# Walking an antibody across a greasy, charge-rimmed helical surface

The chemical problem here was a mixed surface. The target, a bacterial response regulator, offered a patch of oily side chains on its helices, but arginines, a glutamate and polar groups were set in and around it. A binder had to cover the oil without stranding the charges. Response regulators are signaling proteins, commonly switched by phosphorylation.

The binder was an antibody Fv, a heavy-chain and a light-chain variable domain. Every structure and every outcome below was computed; nothing was measured, so whether any of these designs truly binds is unknown.

Target sequence: RMMDDSFNYSDQPLVLVVDDVPDNLELMSELLLDSYRVKVASTGINALRIAASDTPPDLILLDVMMPGMDGYEVCRALKQNPRTENIPVIFLT

Starting design: VH: QVQLQQSGAELVKPGASVKLSCKASGYESTYYLANWVRQRPEQGLEWIGWILPSNRSTQYNEKFKGKATLTTDTSSSTAYMQLSRLTSEDSAVYFCARTDVFGQTEYWGQGTLVTVSA VL: DIVMTQSPATLSVTPGDRVSLSCRASQSIDDFLHWYQQKSHESPRLLIKYADTRASGIPSRFSGSGSGSDFTLSINSVEPEDVGVYYCQNFNFDLSTFGAGTKLELK

This is the structural model for those sequences.
Amino acid sequence: RMMDDSFNYSDQPLVLVVDDVPDNLELMSELLLDSYRVKVASTGINALRIAASDTPPDLILLDVMMPGMDGYEVCRALKQNPRTENIPVIFLT
Amino acid sequence: QVQLQQSGAELVKPGASVKLSCKASGYESTYYLANWVRQRPEQGLEWIGWILPSNRSTQYNEKFKGKATLTTDTSSSTAYMQLSRLTSEDSAVYFCARTDVFGQTEYWGQGTLVTVSA
Amino acid sequence: DIVMTQSPATLSVTPGDRVSLSCRASQSIDDFLHWYQQKSHESPRLLIKYADTRASGIPSRFSGSGSGSDFTLSINSVEPEDVGVYYCQNFNFDLSTFGAGTKLELK
């Protein structure tokens, strides 16, 4: 049997990294890309929009200290929306 | 169903200020952005800025910094925009729009005409 | 600043035509793009959210496509009531910019 070389990119977990500092986003992306698909958001509102999209993340790494919507507000909003309430969130301190 | 009711038309002199309002009714409690948009006669849409009522943070189009000030009264579900030092270039229809923070739903007010005339 | 460029400026059509309206961003905005319809003397109406998802109540003849910097709004069979101006809007990075609009008119 020729074992398939088909790729199922949906099998890799998708991680959303949220941080308002570009260098932090770059560092976290470099650490994760060997094992995960990675999306980044530089604002809390963009993170919420990605989380509610047709390709939601499997995990959100969420910086607390951000201007505008901070990490606590982002998490509260995620938990109030049925589309996103079950996505695990890990805060970055 | 959310409905946005904007305040009535304004006729003001150059140099004056005006405060426009946008009241929501029928709204269920969610996080949302209150946006303001300008449309001058026969021209396109210009985004002015938004306010996030939950913590009152704001974001402005650079063109409108110093011209527009956004505030909110969460107890009455009303967003406000003050326009200061008005000139004839500020004569326009001003819309408010409410977008949930997830970008999934959006509602628009009917617009408020501001006319700046000597 | 992100510049949104819409083309054509005006599109003259016959009912039943299939049409496409272009919107290009000066840098990548992923799919953070909305399309709006504004009829004369009315408020804008959201047609397509996130580049490709019809808003509630929007007829299926409207569809959107694209990501990154090149986006298209399609109307697969134009109706007379579709006359108006169509705007694209970028909303990436918590900022927003509208394109100049495409006017759709009947021949």

Numbering runs sequentially along each chain as shown. In the starting model, heavy-chain Phe102 covered the target's Leu48, Ala52, Ala77, Leu78 and Asn81. Heavy-chain Ser54 and Asn55 hydrogen-bonded to target Glu73, while the light chain lay over target Thr43, Ile45, Asn46, Arg49 and Ile50. This design was the first reference.

## CDR-H3 and the light-chain loops

The first mutant paired heavy-chain F102L, in CDR-H3, with light-chain Y50V, in CDR-L2. It was predicted to bind far worse, and the reference stood. Phe102 had filled the oily patch and light-chain Tyr50 had packed on target Arg49; with both replaced, the model found no dependable placement. Both mutations swapped an aromatic ring for a smaller side chain, which probably cost coverage, but the pair cannot be separated.

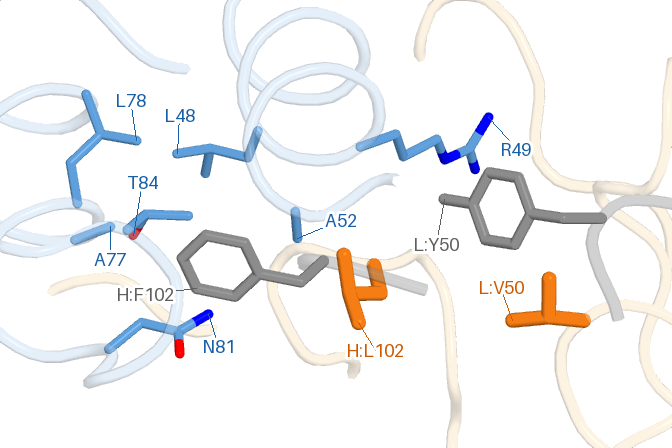
Heavy-chain F102L and light-chain Y50V, with old side chains in gray, new ones in orange, and target residues including Leu48, Arg49, Ala77 and Leu78 in blue. Only one of the repeated predictions is pictured each time, with dashes for its possible hydrogen bonds; the text counts only contacts that most of the models share.

Next came light-chain F32L/F93W, in CDR-L1 and CDR-L3. This mutant strongly underperformed in silico and was dropped. Phe32 had packed on target Asn46 and Ile50, whereas Phe93 had only grazed Ser42 and Asn46. No reliable pose remained to show what the new side chains did. Losing the ring at 32 may have hurt, as may the added bulk at 93.

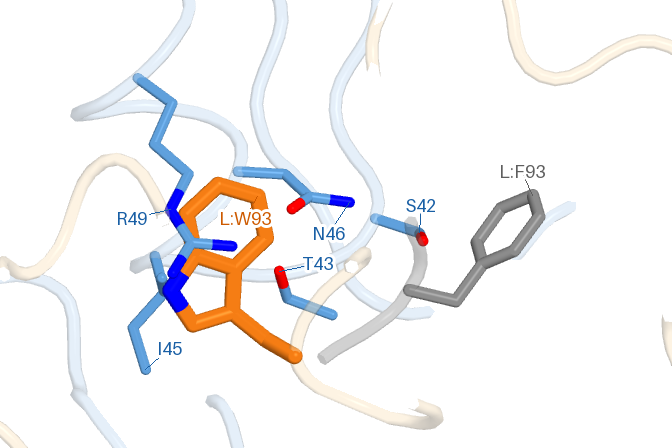
Light-chain F93W laid onto the earlier pose, near target Ser42, Thr43, Ile45, Asn46 and Arg49.

Light-chain D94L, in CDR-L3, was tested alone. The mutation was predicted to be severely deleterious, leaving the reference unchanged. Asp94 had hydrogen-bonded to target Thr43 and packed against Thr43 and Ile45; the leucine mutant had no trustworthy pose. Leucine cannot make a side-chain hydrogen bond, a likely reason for the loss.

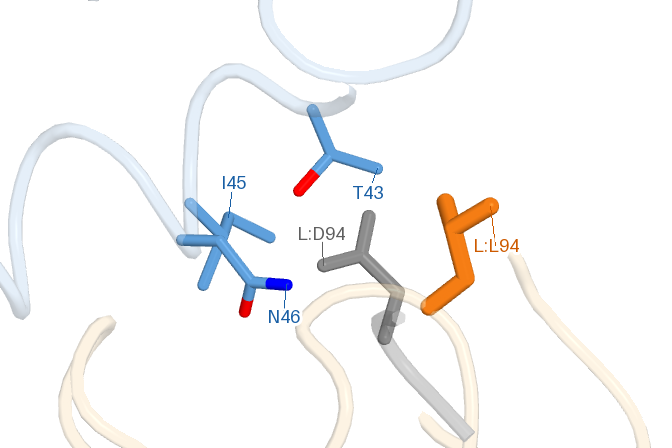
Light-chain D94L laid onto the earlier pose, beside target Thr43, Ile45 and Asn46.

Heavy-chain L52I/V101P changed CDR-H2 and CDR-H3 together. Predicted affinity fell sharply, and neither mutation was kept. Leu52 had packed on target Met69 and Val101 on target Leu48, contacts that could not be traced in the mutant. Proline's rigidity may have disturbed the CDR-H3 loop, though the double change leaves the blame unassigned.

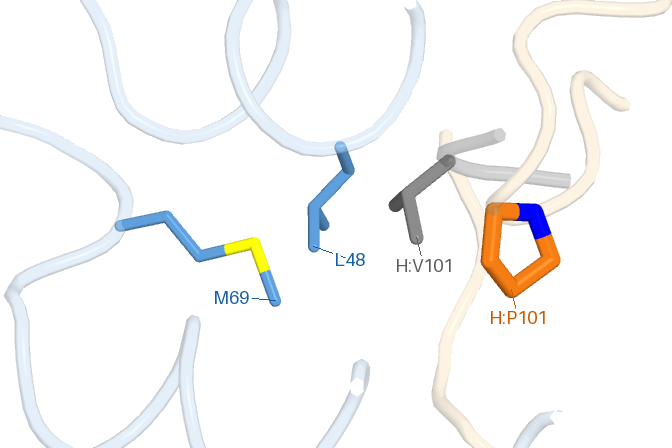
Heavy-chain V101P laid onto the earlier pose, with target Leu48 and Met69.

## CDR-H2 and the CDR-L1 aromatic

Heavy-chain N55L, in CDR-H2, was predicted to destabilize the complex badly, so Asn55 stayed. That asparagine had hydrogen-bonded to target Glu73 and to the backbone of target Gly68, and had packed on Glu73. The leucine mutant gave no settled interface. An oily side chain could not replace those polar links, which plausibly explains the drop.

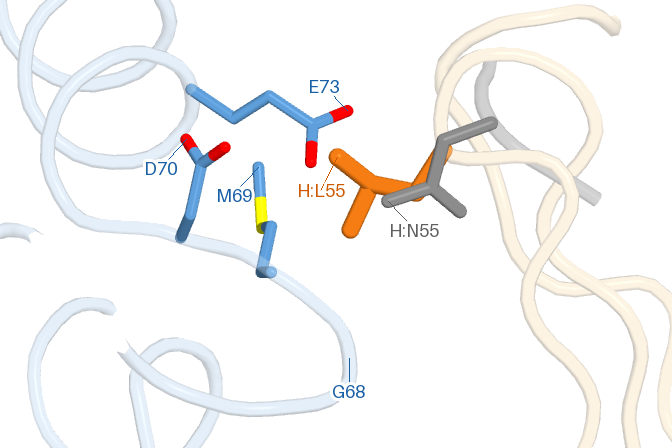
Heavy-chain N55L laid onto the earlier pose, facing target Gly68, Met69, Asp70 and Glu73.

Light-chain F32Y, in CDR-L1, was a gentler change, adding a hydroxyl to the ring. It was still predicted to bind worse, and Phe32 was retained. Tyr32 packed on target Asn46 and gained a hydrogen bond to it, but lost Ile50. Elsewhere, light-chain Asp31 formed a salt bridge with target Arg49, while light-chain Phe91 lost its packing on Arg49 and Asp94 its packing on Ile45. The new polar contacts apparently did not repay the lost packing.

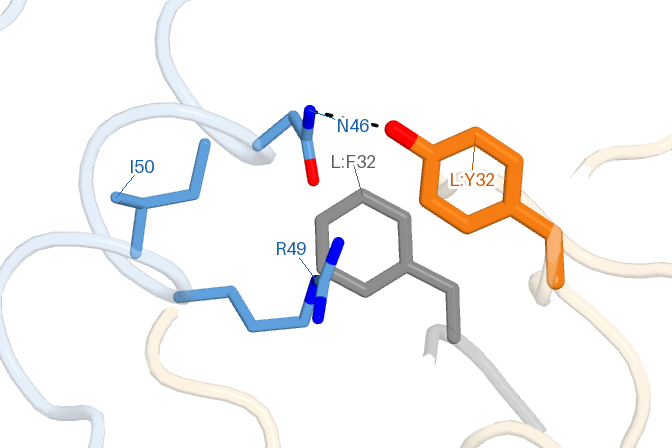
Light-chain F32Y, with target Asn46, Arg49 and Ile50.

## The oily patch, the Glu73 edge and the interface center

At heavy-chain position 102, the mutation F102E was predicted to be strongly deleterious and was not carried forward. The phenylalanine's neighbors on the target were largely apolar, and the glutamate mutant had no well-defined pose. Placing a negative charge against oil is the probable fault.

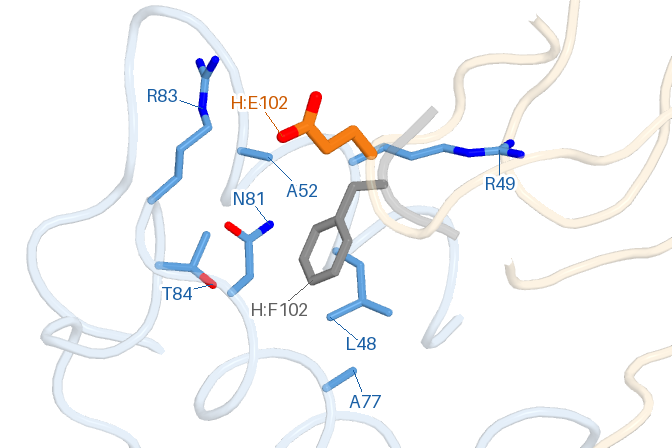
Heavy-chain F102E laid onto the earlier pose, near target residues including Leu48, Ala52, Ala77 and Asn81.

Heavy-chain F102N tried a polar but uncharged side chain at the same site. It, too, fared far worse in the predictions, and Phe102 remained. The apolar coverage could no longer be assigned with any confidence. Asparagine is smaller and more polar than phenylalanine, so it was likely a poor filler for this patch.

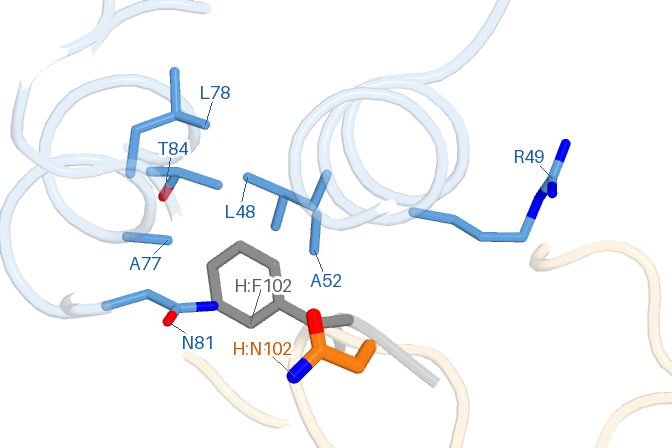
Heavy-chain F102N, with target residues including Leu48, Ala52, Ala77, Leu78 and Asn81.

Heavy-chain S54K, in CDR-H2, set a positive charge opposite target Glu73. Despite that apparent match, predicted affinity fell steeply and the reference held. Ser54 had hydrogen-bonded to Glu73; the lysine mutant showed no dependable interface. The much longer side chain may simply not have fitted.

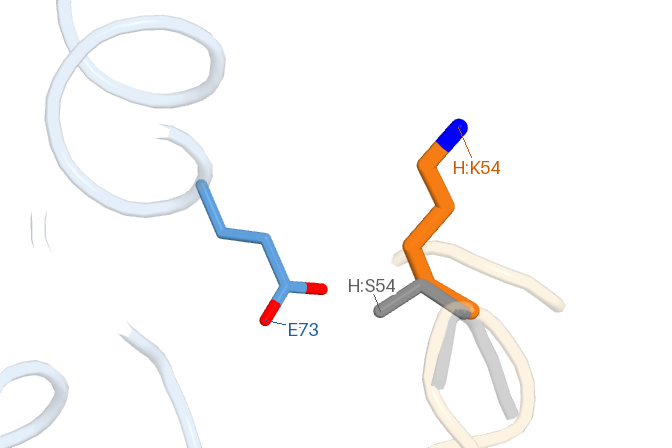
Heavy-chain S54K laid onto the earlier pose, opposite target Glu73.

Heavy-chain L33W, in CDR-H1, was then combined with light-chain F32Y. The mutant greatly underperformed in silico, and both original residues were kept. Leu33 had packed on target Ile45, and light-chain Phe32 on Asn46 and Ile50, but the new pose was too uncertain to compare. F32Y alone had been less damaging, so tryptophan's bulk may have added to the harm.

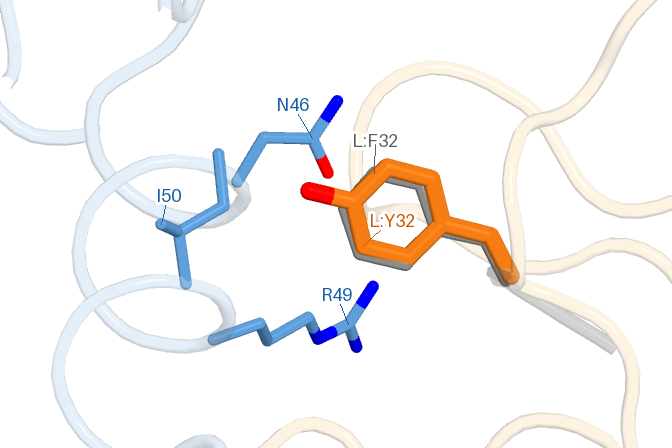
Light-chain F32Y laid onto the earlier pose, with target Asn46, Arg49 and Ile50.

## CDR-H1 over the neighboring helix

Heavy-chain Y31W, in CDR-H1, exchanged one aromatic side chain for a larger one. It outperformed the reference in silico and became the new reference. Tyr31 had packed on target Met69 and Ala77. Trp31 kept those contacts, extended over Glu73, Arg76 and Gln80, and hydrogen-bonded to Gln80. The broader aromatic surface, still able to hydrogen-bond, probably suited this mixed ground.

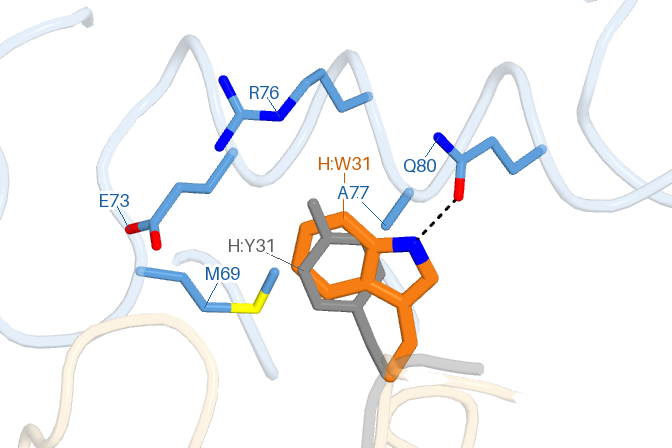
Heavy-chain Y31W, with target Met69, Glu73, Arg76, Ala77 and Gln80.

## CDR-L3 and CDR-H2 in the Trp31 background

Light-chain D94L was now repeated with Trp31 in place. It was again predicted to bind far worse, and Asp94 stayed. The aspartate's hydrogen bond to target Thr43 and its packing on Thr43 and Ile45 once more gave way to an unresolved pose. The better heavy chain evidently did not compensate for the missing polar group.

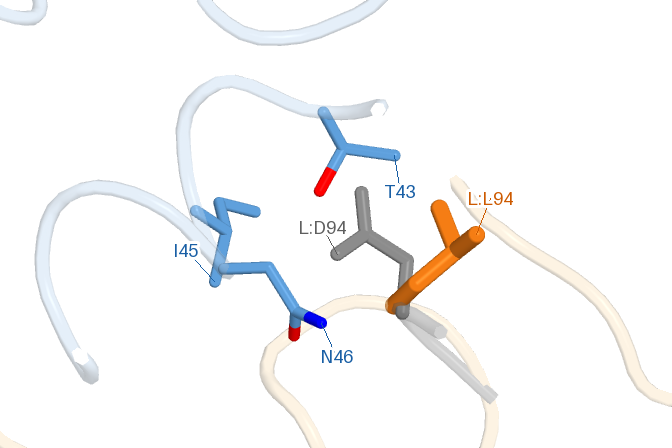
Light-chain D94L laid onto the earlier pose, beside target Thr43, Ile45 and Asn46.

Heavy-chain N55S kept a polar side chain but shortened it. The mutation was predicted to be deleterious, though less so than N55L had been, and it was not adopted. Ser55 held the hydrogen bond to target Glu73 but lost the packing there and the link to the backbone of Gly68. Heavy-chain Ser57 picked up that backbone link, while light-chain Asp94 lost its packing on Ile45. Serine's smaller size likely limited its reach.

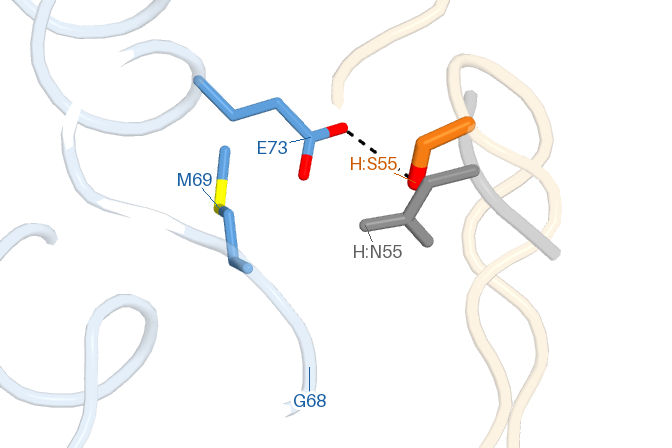
Heavy-chain N55S, with target Gly68, Met69 and Glu73.

Light-chain N92D, in CDR-L3, replaced an amide with a negative charge. It was predicted to bind worse, so Asn92 was kept. Asn92 had hydrogen-bonded to target Asn46; Asp92 merely skirted Thr43. Light-chain Asp31 gained a salt bridge with Arg49, and light-chain Phe93 gained packing on Ile45. Against that, heavy-chain Trp50 lost its packing on Ile45, heavy-chain Asn55 its hydrogen bond to Glu73, and light-chain Phe91 its backbone hydrogen bond to Arg49. The changed charge seems to have upset more than its own position.

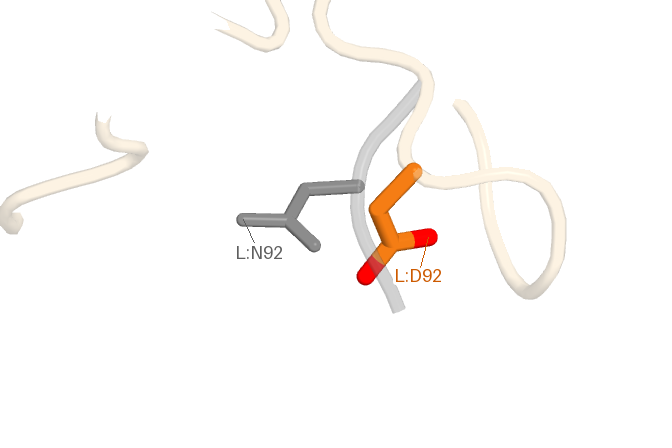
Light-chain N92D, with the earlier binder laid onto the new pose and no target residue close enough to be drawn.

Heavy-chain N55S was next joined to light-chain D94L. The mutant was predicted to destabilize the complex severely, and the reference survived. The polar contacts of Asn55 with Gly68 and Glu73, and of Asp94 with Thr43, could not be recovered from the uncertain model. Since D94L alone had been comparably damaging, it could account for much of the loss.

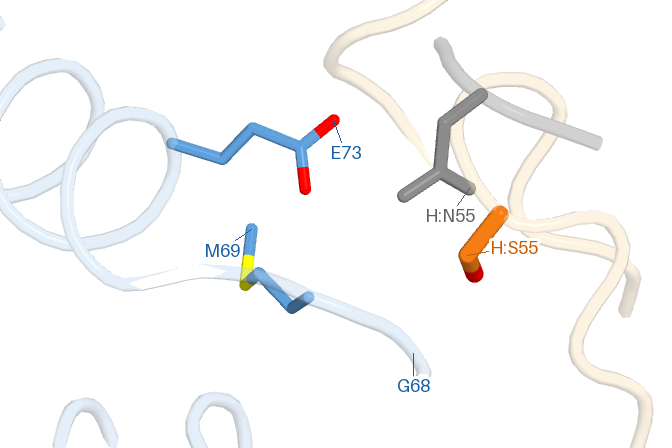
Heavy-chain N55S, with target Gly68, Met69 and Glu73.

Light-chain D94V offered a smaller apolar side chain than leucine. Predicted affinity still fell heavily, and Asp94 remained. Its contacts with target Thr43 and Ile45 again had no reliable successor. Valine, like leucine, has no polar group for Thr43, which is consistent with both failures.

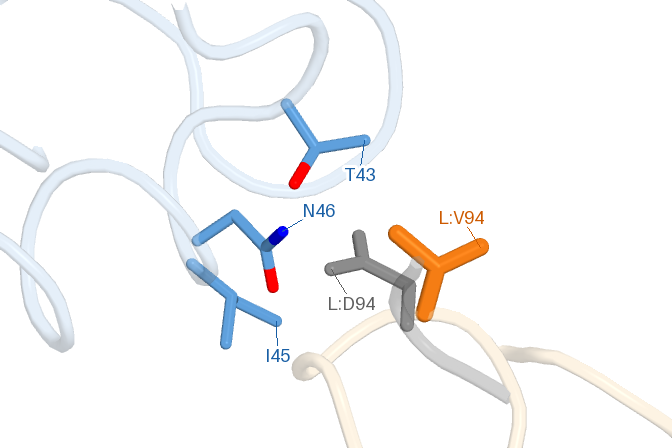
Light-chain D94V laid onto the earlier pose, beside target Thr43, Ile45 and Asn46.

Light-chain F93L, also in CDR-L3, was predicted to be essentially neutral and was not carried forward. Phe93 had brushed target Asn46, and Leu93 did little more, grazing Ser42 and Asn46. A side chain so lightly engaged probably had little to lose.

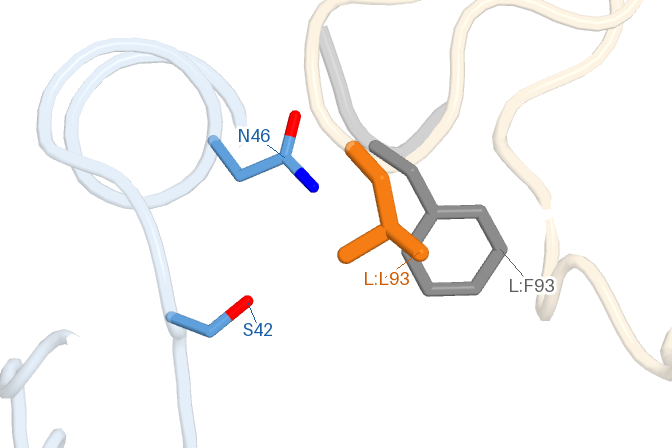
Light-chain F93L, with target Ser42 and Asn46.

## Heavy-chain positions away from the contact surface

Heavy-chain E28T/P53G changed CDR-H1 and CDR-H2 at positions without steady target contacts. The mutant was predicted to bind better, and both mutations joined Y31W in the reference. Neither new residue touched the target steadily. The one gain was light-chain Phe32 packing on target Arg49, which does not clearly explain the improvement, nor can the two mutations be credited separately.

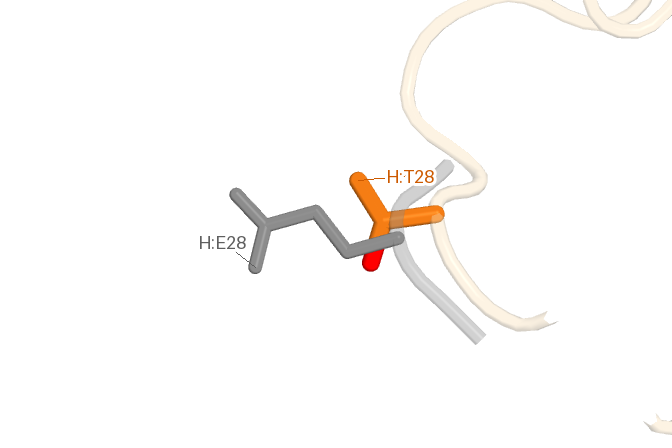
Heavy-chain E28T, with no target residue close enough to be drawn.

## The assembled interface

The best design overall carried heavy-chain E28T/Y31W/P53G and an unchanged light chain. It was predicted to bind far better than the starting design, with a confidently modelled interface.

Best design: VH: QVQLQQSGAELVKPGASVKLSCKASGYTSTWYLANWVRQRPEQGLEWIGWILGSNRSTQYNEKFKGKATLTTDTSSSTAYMQLSRLTSEDSAVYFCARTDVFGQTEYWGQGTLVTVSA VL: DIVMTQSPATLSVTPGDRVSLSCRASQSIDDFLHWYQQKSHESPRLLIKYADTRASGIPSRFSGSGSGSDFTLSINSVEPEDVGVYYCQNFNFDLSTFGAGTKLELK

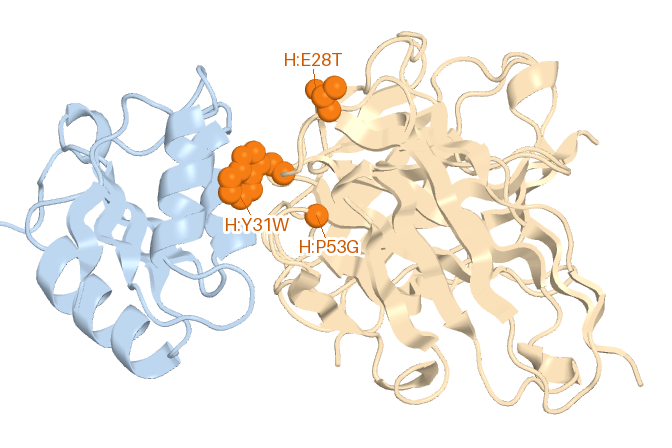
The whole complex, with the target in pale blue, the binder in pale orange, and the side chains that differ from the start as orange spheres.

## What this target wants from a binder

The predictions favored a large aromatic at heavy-chain 102, over target Leu48, Ala52, Ala77 and Leu78. Glutamate and asparagine each failed there alone; leucine failed only alongside Y50V, so its own cost is less certain. At heavy-chain 31, tryptophan was preferred to tyrosine, spreading over Met69, Ala77 and their polar neighbors.

The polar rim called for precise partners. Heavy-chain 55 favored asparagine, able to reach both Gly68 and Glu73; serine was a weaker substitute and leucine a poor one. Heavy-chain 54 favored small, polar serine over lysine, even beside an acidic residue. Light-chain 94 favored aspartate near Thr43, and leucine and valine were both to be avoided. Light-chain 92 favored neutral asparagine near Asn46 over aspartate.

Light-chain 32 favored phenylalanine over tyrosine, while the cost of leucine there was never isolated. Light-chain 93 tolerated leucine; tryptophan remained unsettled. The mutations L33W, L52I and V101P in the heavy chain, and Y50V in the light chain, were seen only in combinations, so they warrant caution rather than firm rules. The gain from E28T/P53G suggested that positions beyond the contact surface can matter too, for reasons the contacts did not reveal.